Minibinder variants against an NgoFVII family restriction endonuclease

The surface covered by the binder was a patch of strands and adjoining loops on an NgoFVII family restriction endonuclease from Gammaproteobacteria. The binder was a helical miniprotein of 67 residues. Nothing was measured at the bench; all structures and effects on binding were predicted by a model.

Target sequence: MYNLSLLGRDGSVQDCHGLNWGQNPNNHTNPDDACLVIRAPEIRANPHLFPPVNHIKEVSVIWDDGAEMTMLLEGTQTIGDLTYPKQMSVVGDKSVLGKYIRTRIGVPLGEPITTQDLNNYGRTFIGVTQVHGVYHFNFSS

Starting binder sequence: SALAALQRFYRENPSFRRSIRRFGRDVDRFRRFLAWDPETREFFARNGALDASPEELRELLARILAQ

Here is the predicted structure of the unmutated complex.
Amino acid sequence: MYNLSLLGRDGSVQDCHGLNWGQNPNNHTNPDDACLVIRAPEIRANPHLFPPVNHIKEVSVIWDDGAEMTMLLEGTQTIGDLTYPKQMSVVGDKSVLGKYIRTRIGVPLGEPITTQDLNNYGRTFIGVTQVHGVYHFNFSS
Amino acid sequence: SALAALQRFYRENPSFRRSIRRFGRDVDRFRRFLAWDPETREFFARNGALDASPEELRELLARILAQ
């Protein structure tokens, strides 16, 4: 099992990226747009968890509460001899993820998520397993 | 047979079923999926399905999806 952190490298929720991706008004019309950032150290620890770029782009995600999402693996980062995605977001509507997380942790739609919001919820990461090409996300607290 | 084993696995395993529905309609995409996911690749290997030609694989996947 792999833990996908919702915090930036400084240990806090990022401004205008990740869960707050849509809070940047210059690039987004929906303040709830969100992505999950896939960090290089986590790929190095679990190199088979995400496919290299140009193999699989759209993947099925099933959350611990039964919610289902189709997510797009996007961006590039070079790790060893291979290129991997840097993030994932919901296909077709990037605000689906951001609204889902806000609803689960008790933050009003449209509002920025803070590090304290995740700490109050009781979890700052998503537990990830992959079974036959399907991602199972655990965000229970 | 390989077909029978794969059809049973499809019926019994929701994650495999989702992946066949997502990747199994395009043989090239399905081969990329097998290259990425060793557990599914090994299941196909154990059932003799990795030696299939592209056309044989396409037919196999089509029959699984049609059930």
């Amino acid at each position: 099992m792999y833990n996908l952190s919702l915090l930036g490298r400084d240990g806090s929720v990022q401004d205008c990226h990740g869960l707050n991706w849509g809070q940047n008004p210059n690039n987004h019309t929906n303040p709830d747009d969100a992505c999950l950032v896939i960090r290089a150290p986590e790929i190095r620890a679990n190199p088979h968890l995400f496919p290299p770029v140009n193999h699989i782009k759209e993947v099925s995600v099933i959350w611990d509460d039964g919610a289902e999402m189709t997510m797009l693996l996007e961006g590039t980062q070079t790790i060893g001899d291979l290129t991997y995605p840097k993030q994932m977001s919901v296909v077709g509507d990037k605000s689906v993820l951001g609204k889902y997380i806000r609803t689960r942790i008790g933050v009003p739609l449209g509002e920025p998520i803070t590090t304290q919001d995740l700490n109050n919820y009781g979890r700052t990461f998503i537990g990830v397993t992959q079974v036959h090409g399907v991602y199972h996300f655990n965000f229970s607290s | 047979s390989a077909l029978a084993a794969l059809q049973r696995f499809y019926r019994e395993n929701p994650s495999f079923r989702r992946s066949i529905r997502r990747f199994g309609r395009d043989v090239d995409r399905f081969r990329r999926f097998l290259a990425w996911d060793p557990e599914t690749r090994e299941f196909f290997a154990r059932n003799g399905a990795l030696d299939a030609s592209p056309e044989e694989l396409r037919e196999l996947l089509a029959r699984i999806l049609a059930q």

At the start, the binder's second helix lay across the target strands bearing Glu58, Ser60, Ile62 and Val134. Its third helix faced the target's loop residues from His48 to Ile56, and side chains from all four helices approached target His132. Each trial was made on, and compared with, the best design so far, called the template.

Thr40Lys, in the binder's fourth helix, produced far looser predicted binding than the template. The threonine had formed a hydrogen bond with target His132, and the lysine variant could not be placed reliably on the target. A long, positively charged side chain was probably a poor substitute for a short hydroxyl-bearing one so close to the histidine.

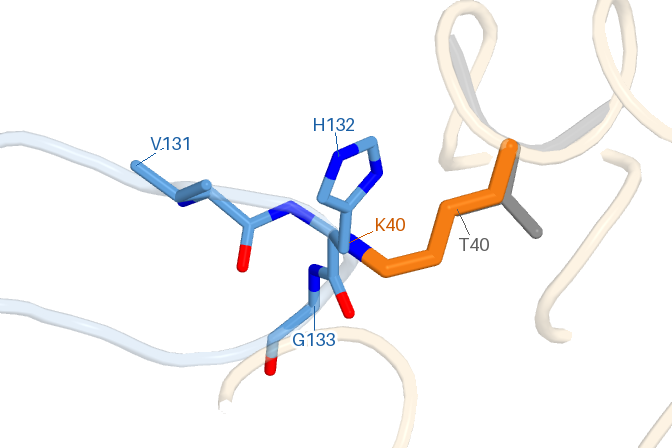
Thr40Lys laid onto the template's pose, with the old side chain in gray, the new one in orange, and target Val131, His132 and Gly133 in blue. In every panel, a dashed line is a polar contact in that particular model; the discussion ignores those that don't recur across predictions.

Computationally, the binder carrying Trp36Tyr bound much less favorably than the template. From the third helix, the tryptophan had rested against target Phe50, Pro51, Ile56, Gln130, Gly133 and Tyr135 and made a hydrogen bond to the backbone of target His48. No dependable complex emerged with tyrosine. Although also aromatic and able to donate a hydrogen bond, it has a smaller ring system and a differently placed donor, which may explain the loss.

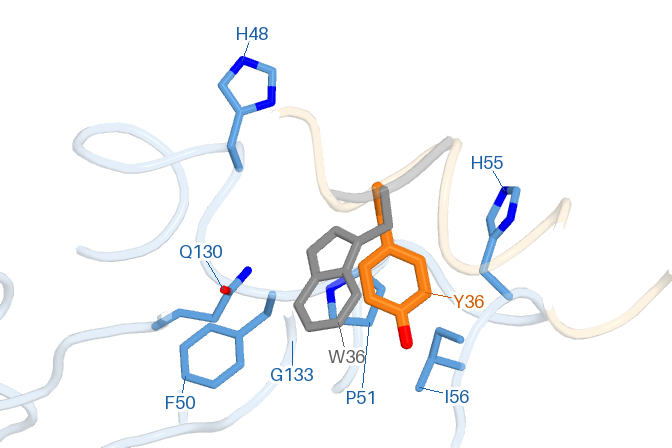
Trp36Tyr laid onto the template's pose, among target His48, Phe50, Pro51, Ile56 and Gln130.

Applied to the template, Trp36Phe strongly disfavored binding in the model, and the binder's position became uncertain. Phenylalanine keeps a hydrophobic ring, but it covers less surface than tryptophan and lacks the ring NH that could bond to the backbone of target His48. Either shortfall could have mattered.

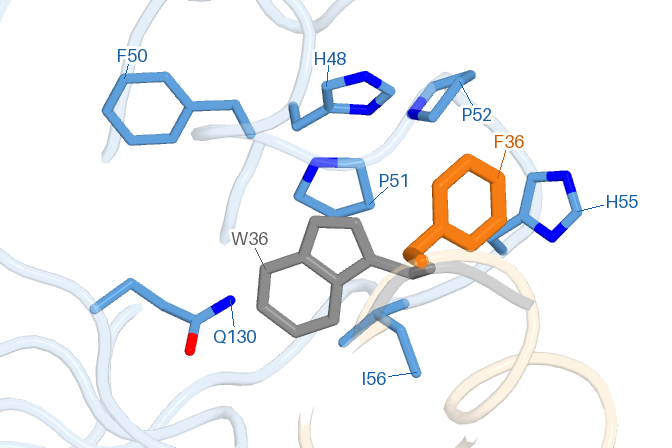
Trp36Phe overlaid on the template's pose, near target His48, Phe50, Pro51 and Ile56.

Of the template and the Phe23Tyr + Trp36Ile variant, the better predicted binder was the template, by a wide margin. Binder Phe23, in the second helix, had leaned on target Ile56, a residue that binder Trp36 also touched. The variant had no trustworthy placement from which to read new contacts. Isoleucine offers neither the broad face nor the donor of tryptophan, though this trial alone could not divide the loss between the edits.

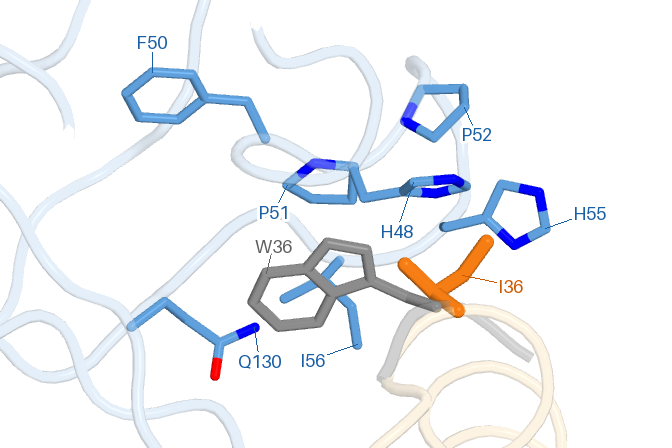
Trp36Ile laid onto the template's pose, with target His48, Pro51, His55 and Ile56.

The Phe23Tyr edit alone was predicted to help binding greatly. The ring stayed against target Ile56, and the added hydroxyl formed a hydrogen bond with the backbone of target Glu58. The gain plausibly came from engaging a polar backbone group without giving up the hydrophobic contact. It also pointed to Trp36Ile as the harmful edit in the preceding pair. This variant became the template.

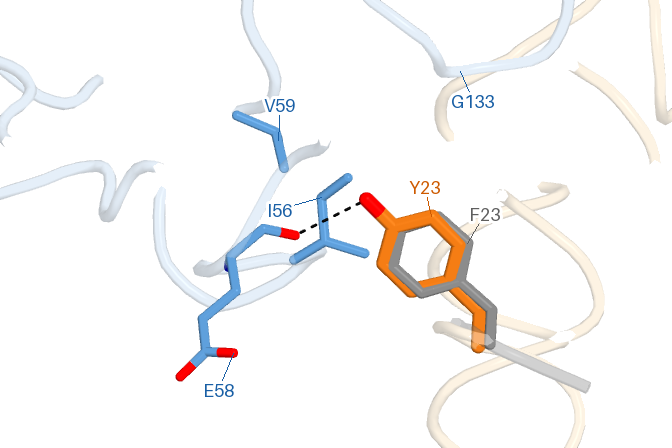
Phe23Tyr beside target Ile56, Glu58, Val59 and Gly133.

After Trp36Phe, now made alongside Tyr23, the binder was expected to hold the target far more loosely than the template did. This time the contacts could be read. Phenylalanine still reached target Pro51, Ile56, Gln130 and Tyr135, but lost Phe50, Gly133 and the hydrogen bond to the His48 backbone. Binder Glu39 also lost a hydrogen bond to target His132, while binder Ser15 came into contact with that histidine. The smaller ring appeared to do only part of tryptophan's job.

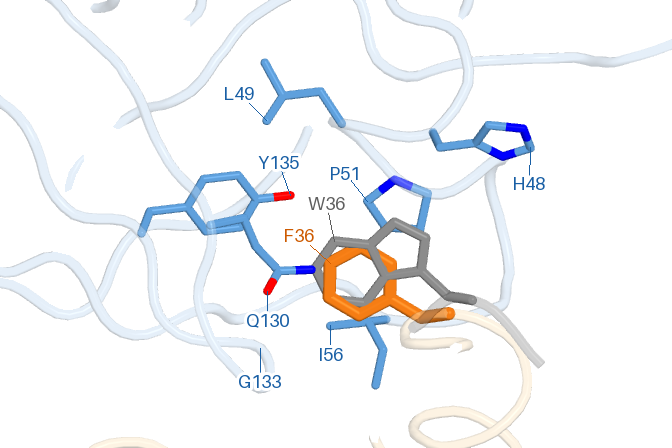
Trp36Phe among target His48, Pro51, Ile56, Gln130 and Tyr135.

Arg18Leu + Asp37Ser gave tighter modelled binding than the template. In the binder's second helix, leucine kept arginine's contacts with target Ile62 and Val134 but gave up its salt bridge to target Glu68. In the loop after the third helix, aspartate had bonded to target Gln130 and lain against His132, whereas serine only grazed target His132 and Gly133. Leucine seemed a natural match for its aliphatic partners, but the gain could be assigned only to the pair. Both edits entered the template.

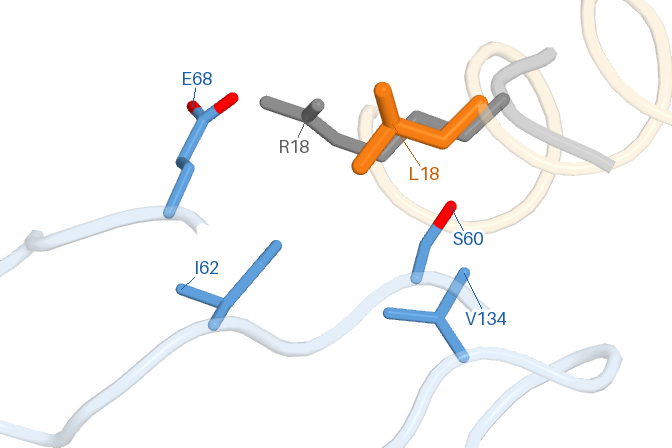
Arg18Leu with target Ser60, Ile62, Glu68 and Val134.

In the computation, the binder carrying Trp36Arg + Ser37Asp bound far less favorably than the template, and no reliable arrangement was found for it. Binder position 37 merely regained the aspartate that earlier templates had carried, so suspicion fell mainly on position 36. There a flexible, charged side chain replaced the flat rings that had met target Pro51, Ile56 and Tyr135. The two effects were not separated.

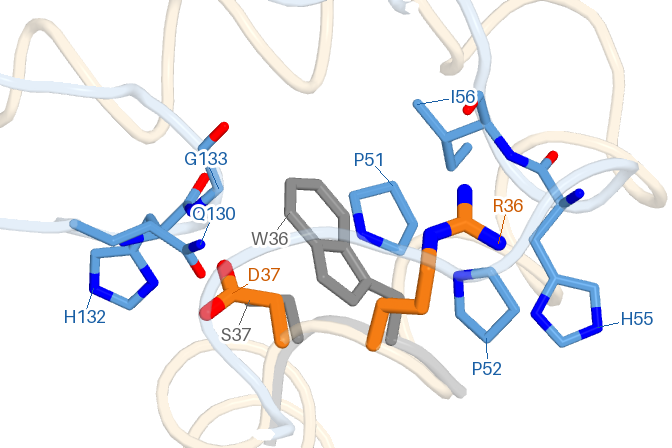
Trp36Arg + Ser37Asp laid onto the template's pose, near target Pro51, Ile56, Gln130 and His132.

Applied to the template, Leu18Arg was predicted to disfavor binding. Arginine restored the salt bridge with target Glu68 and touched target Ser60 as well as Ile62 and Val134, and binder Arg32 gained a hydrogen bond to the backbone of target His55. Because binder Ser37 stayed in place, this trial isolated an advantage for leucine. The added contacts did not explain the result, though an exposed salt bridge often repays little of the cost of stripping water from its charges.

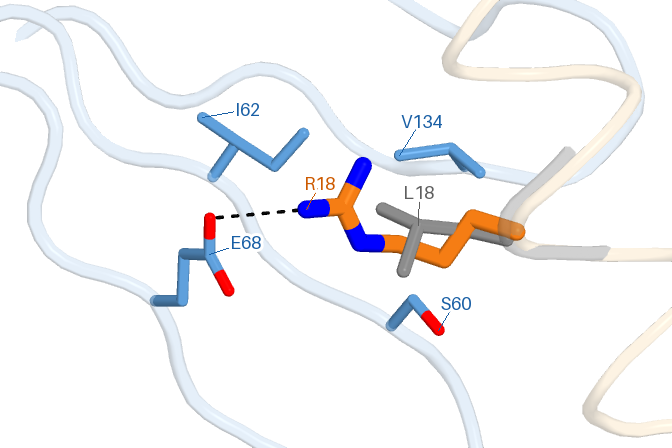
Leu18Arg facing target Ser60, Ile62, Glu68 and Val134.

Between the template and the Leu18Phe variant, the model strongly preferred the template as a binder. Leucine had sat against target Ile62 and Val134, while phenylalanine lost Ile62 and made only glancing contact with target Ser60 and Val134. Hydrophobicity alone seemed insufficient here, and the rigid ring probably could not settle where the branched side chain had.

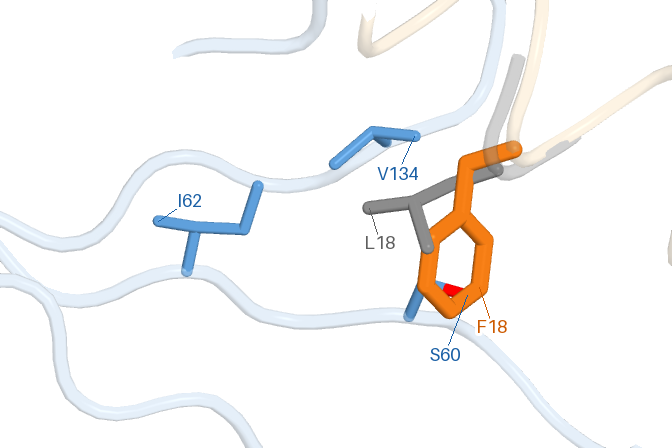
Leu18Phe next to target Ser60, Ile62 and Val134.

The Phe9Glu edit, in the binder's first helix, helped predicted binding. Phenylalanine had lain against target His132, which glutamate hardly reached. Binder Phe43 gained contact with that histidine, while binder Glu39 lost a hydrogen bond to it and binder Trp36 lost contact with target Ile56. These shifts gave no clear reason for the gain, although removing one ring may have let another fit better. Glu9 was carried forward in the template.

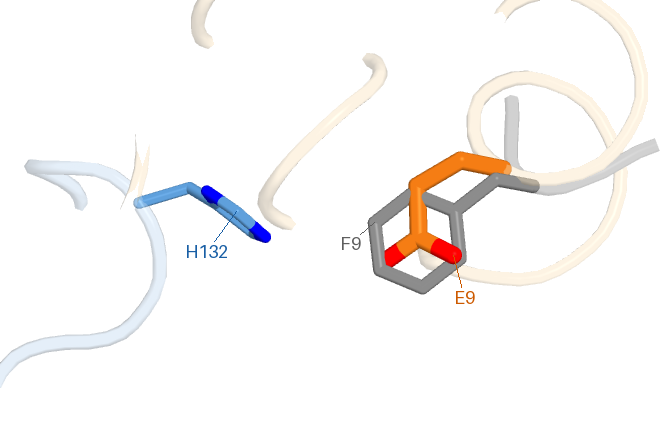
Phe9Glu shown with target His132.

After Glu39Leu, the modelled binder held the target much more loosely than the template did. From the fourth helix, glutamate had contacted target Val131 and His132 and made a hydrogen bond to the His132 backbone. Leucine, whose side chain cannot form such a bond, only brushed both residues. Binder Trp36 also lost target Phe50 and its bond to His48, and binder Arg32 lost target His55, suggesting that the glutamate helped seat the neighboring helix too.

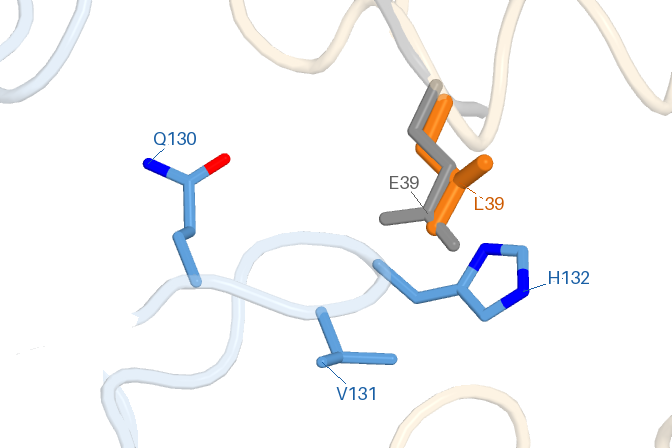
Glu39Leu beside target Gln130, Val131 and His132.

Phe33Ile, in the binder's third helix, produced far weaker computed binding than the template. The phenyl ring had covered target His132 and Gly133, and isoleucine met target Ile56 instead. A new contact between binder Ser19 and target His132 did not compensate. Glycine leaves the backbone open to a flat ring, and a shorter, branched side chain presumably could not cover this turn in the same way.

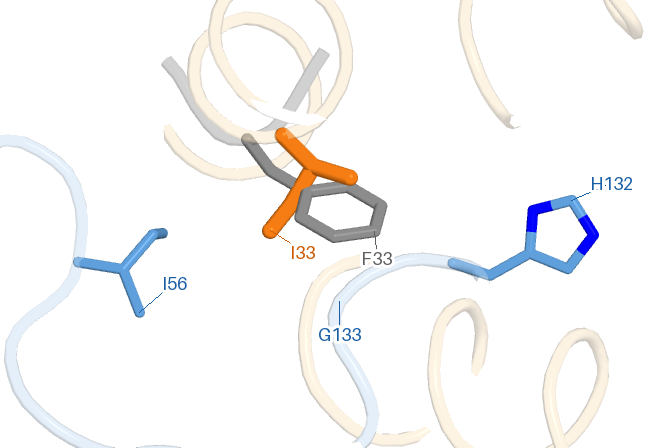
Phe33Ile with target Ile56, His132 and Gly133.

Computationally, the binder carrying Phe16Val + Arg22Leu bound less well than the template. Both edits lay in the second helix, where valine kept phenylalanine's contact with target His132. Arginine had made a salt bridge with target Glu58, hydrogen bonds to Ser60 and Thr70, and contact with Val59; leucine simply lay against target Glu58 and Val59. Among other shifts, binder Arg29 took up a salt bridge with target Glu58, and binder Trp36 lost its bond to target His48. Losing arginine's polar network was a plausible cause, but neither edit was tested alone.

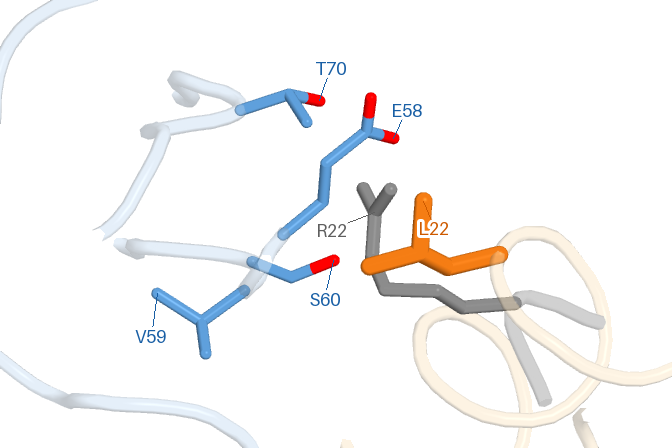
Arg22Leu among target Glu58, Val59, Ser60 and Thr70.

Made on the template, Phe16Ser + Leu18Val heavily disfavored predicted binding and left the binder without a well-defined position. Phenylalanine had met target His132, and leucine had met target Ile62 and Val134. Both replacements were smaller, and serine was also polar, so together they may have removed too much nonpolar surface from the second helix. The share of each remained unknown.

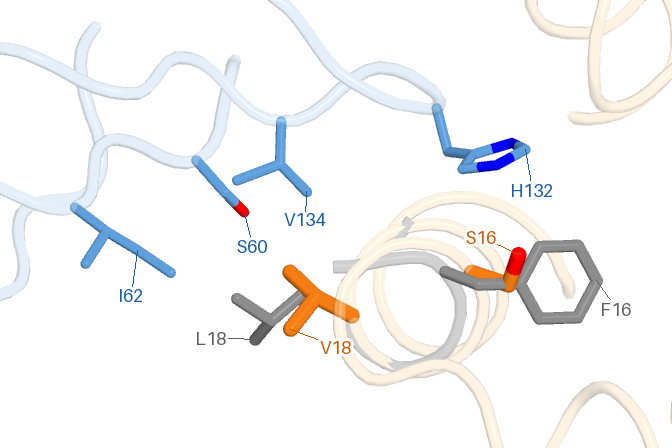
Phe16Ser + Leu18Val overlaid on the template's pose, with target Ser60, Ile62, His132 and Val134.

Of the template and the Phe33Tyr variant, neither was clearly the better predicted binder. Tyrosine stayed against target His132 and added a hydrogen bond to its backbone, but the contact with target Gly133 went, as did that between binder Trp36 and target Gln130. The gains and losses apparently balanced, and the template kept Phe33.

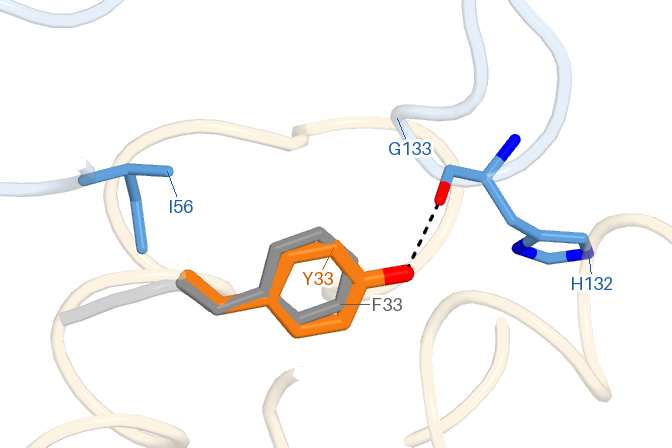
Phe33Tyr near target Ile56, His132 and Gly133.

The Tyr23Arg edit hurt modelled binding severely. Like tyrosine, arginine touched target Ile56 and bonded to the backbone of target Glu58, so its own contacts did not explain the drop. Nearby, binder Leu18 traded target Ile62 for Ser60, binder Arg22 no longer lay against target Val59 and Thr70, and binder Phe33 and Trp36 gained contact with target Ile56. The rigid ring may have held the second helix in a position that a flexible, charged side chain could not maintain.

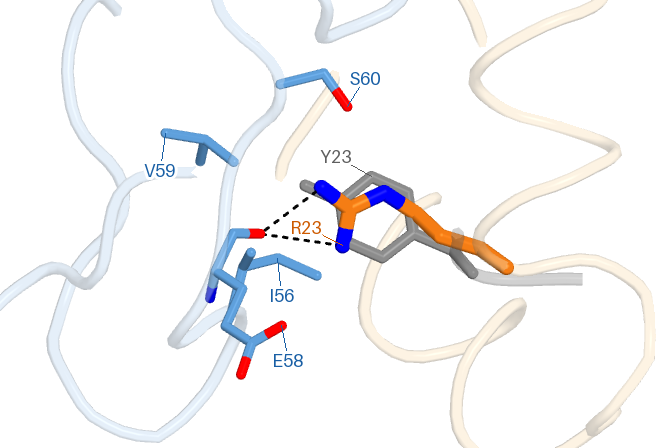
Tyr23Arg beside target Ile56, Glu58, Val59 and Ser60.

After Leu18Gln, the binder was predicted to hold the target more loosely than the template did. Glutamine kept the contact with target Val134 and formed a hydrogen bond to Ser60, but lost Ile62. Binder Trp36 meanwhile gained target Ile56 and lost Gln130. As with arginine at this position, a new polar interaction seemed to be worth less than leucine's nonpolar fit.

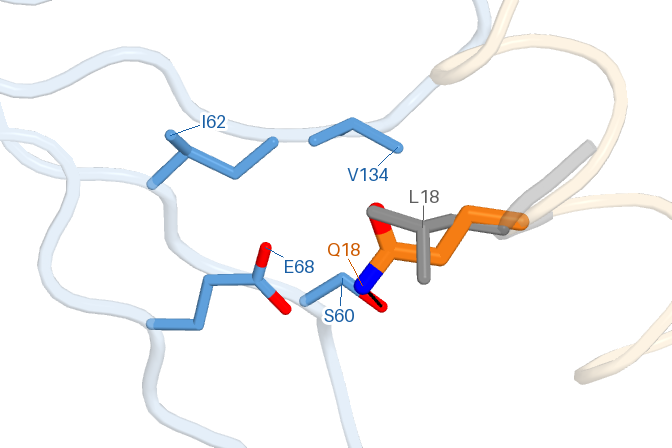
Leu18Gln with target Ser60, Ile62, Glu68 and Val134.

The best design overall carried Phe9Glu + Arg18Leu + Phe23Tyr + Asp37Ser. It ranked far above the starting binder in predicted binding, and its interface was modelled with confidence.

Final binder sequence: SALAALQREYRENPSFRLSIRRYGRDVDRFRRFLAWSPETREFFARNGALDASPEELRELLARILAQ

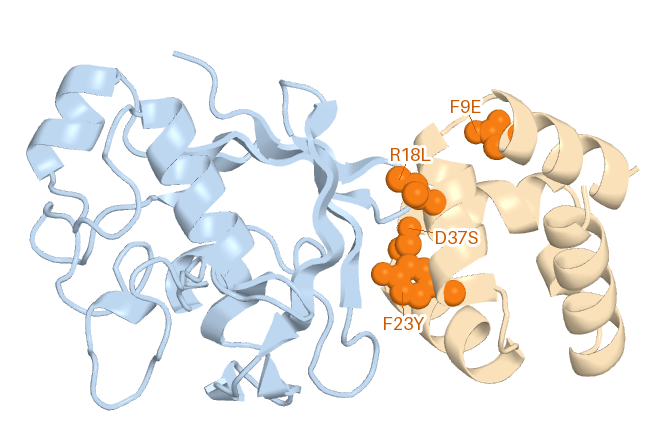
The whole final complex, with the target in pale blue, the binder in pale orange, and the side chains that differ from the start as orange spheres.

Taken together, the predictions favored a binder anchored by specific aromatic side chains. Tryptophan was preferred at binder position 36, where it spanned target Phe50, Pro51, Gln130, Gly133 and Tyr135 and bonded to the His48 backbone; every variant without it fared far worse. Binder position 23 did best with tyrosine, combining a ring against target Ile56 with a hydroxyl for the Glu58 backbone. Binder position 33 accepted either phenylalanine or tyrosine against target His132. Around that histidine, the model also favored the hydrogen-bonding binder residues Glu39 and Thr40 and, for less clear reasons, glutamate over phenylalanine at binder position 9.

Over target Ile62 and Val134, the predictions favored leucine at binder position 18. Support for binder Phe16, Arg22 and Ser37 was less direct, since these positions changed only in paired edits. By the same predictions, the choices to avoid in the binder were smaller side chains at 36, arginine at 23, isoleucine at 33, leucine at 39, lysine at 40, and a polar or aromatic residue at 18, even one that offered an extra hydrogen bond or salt bridge.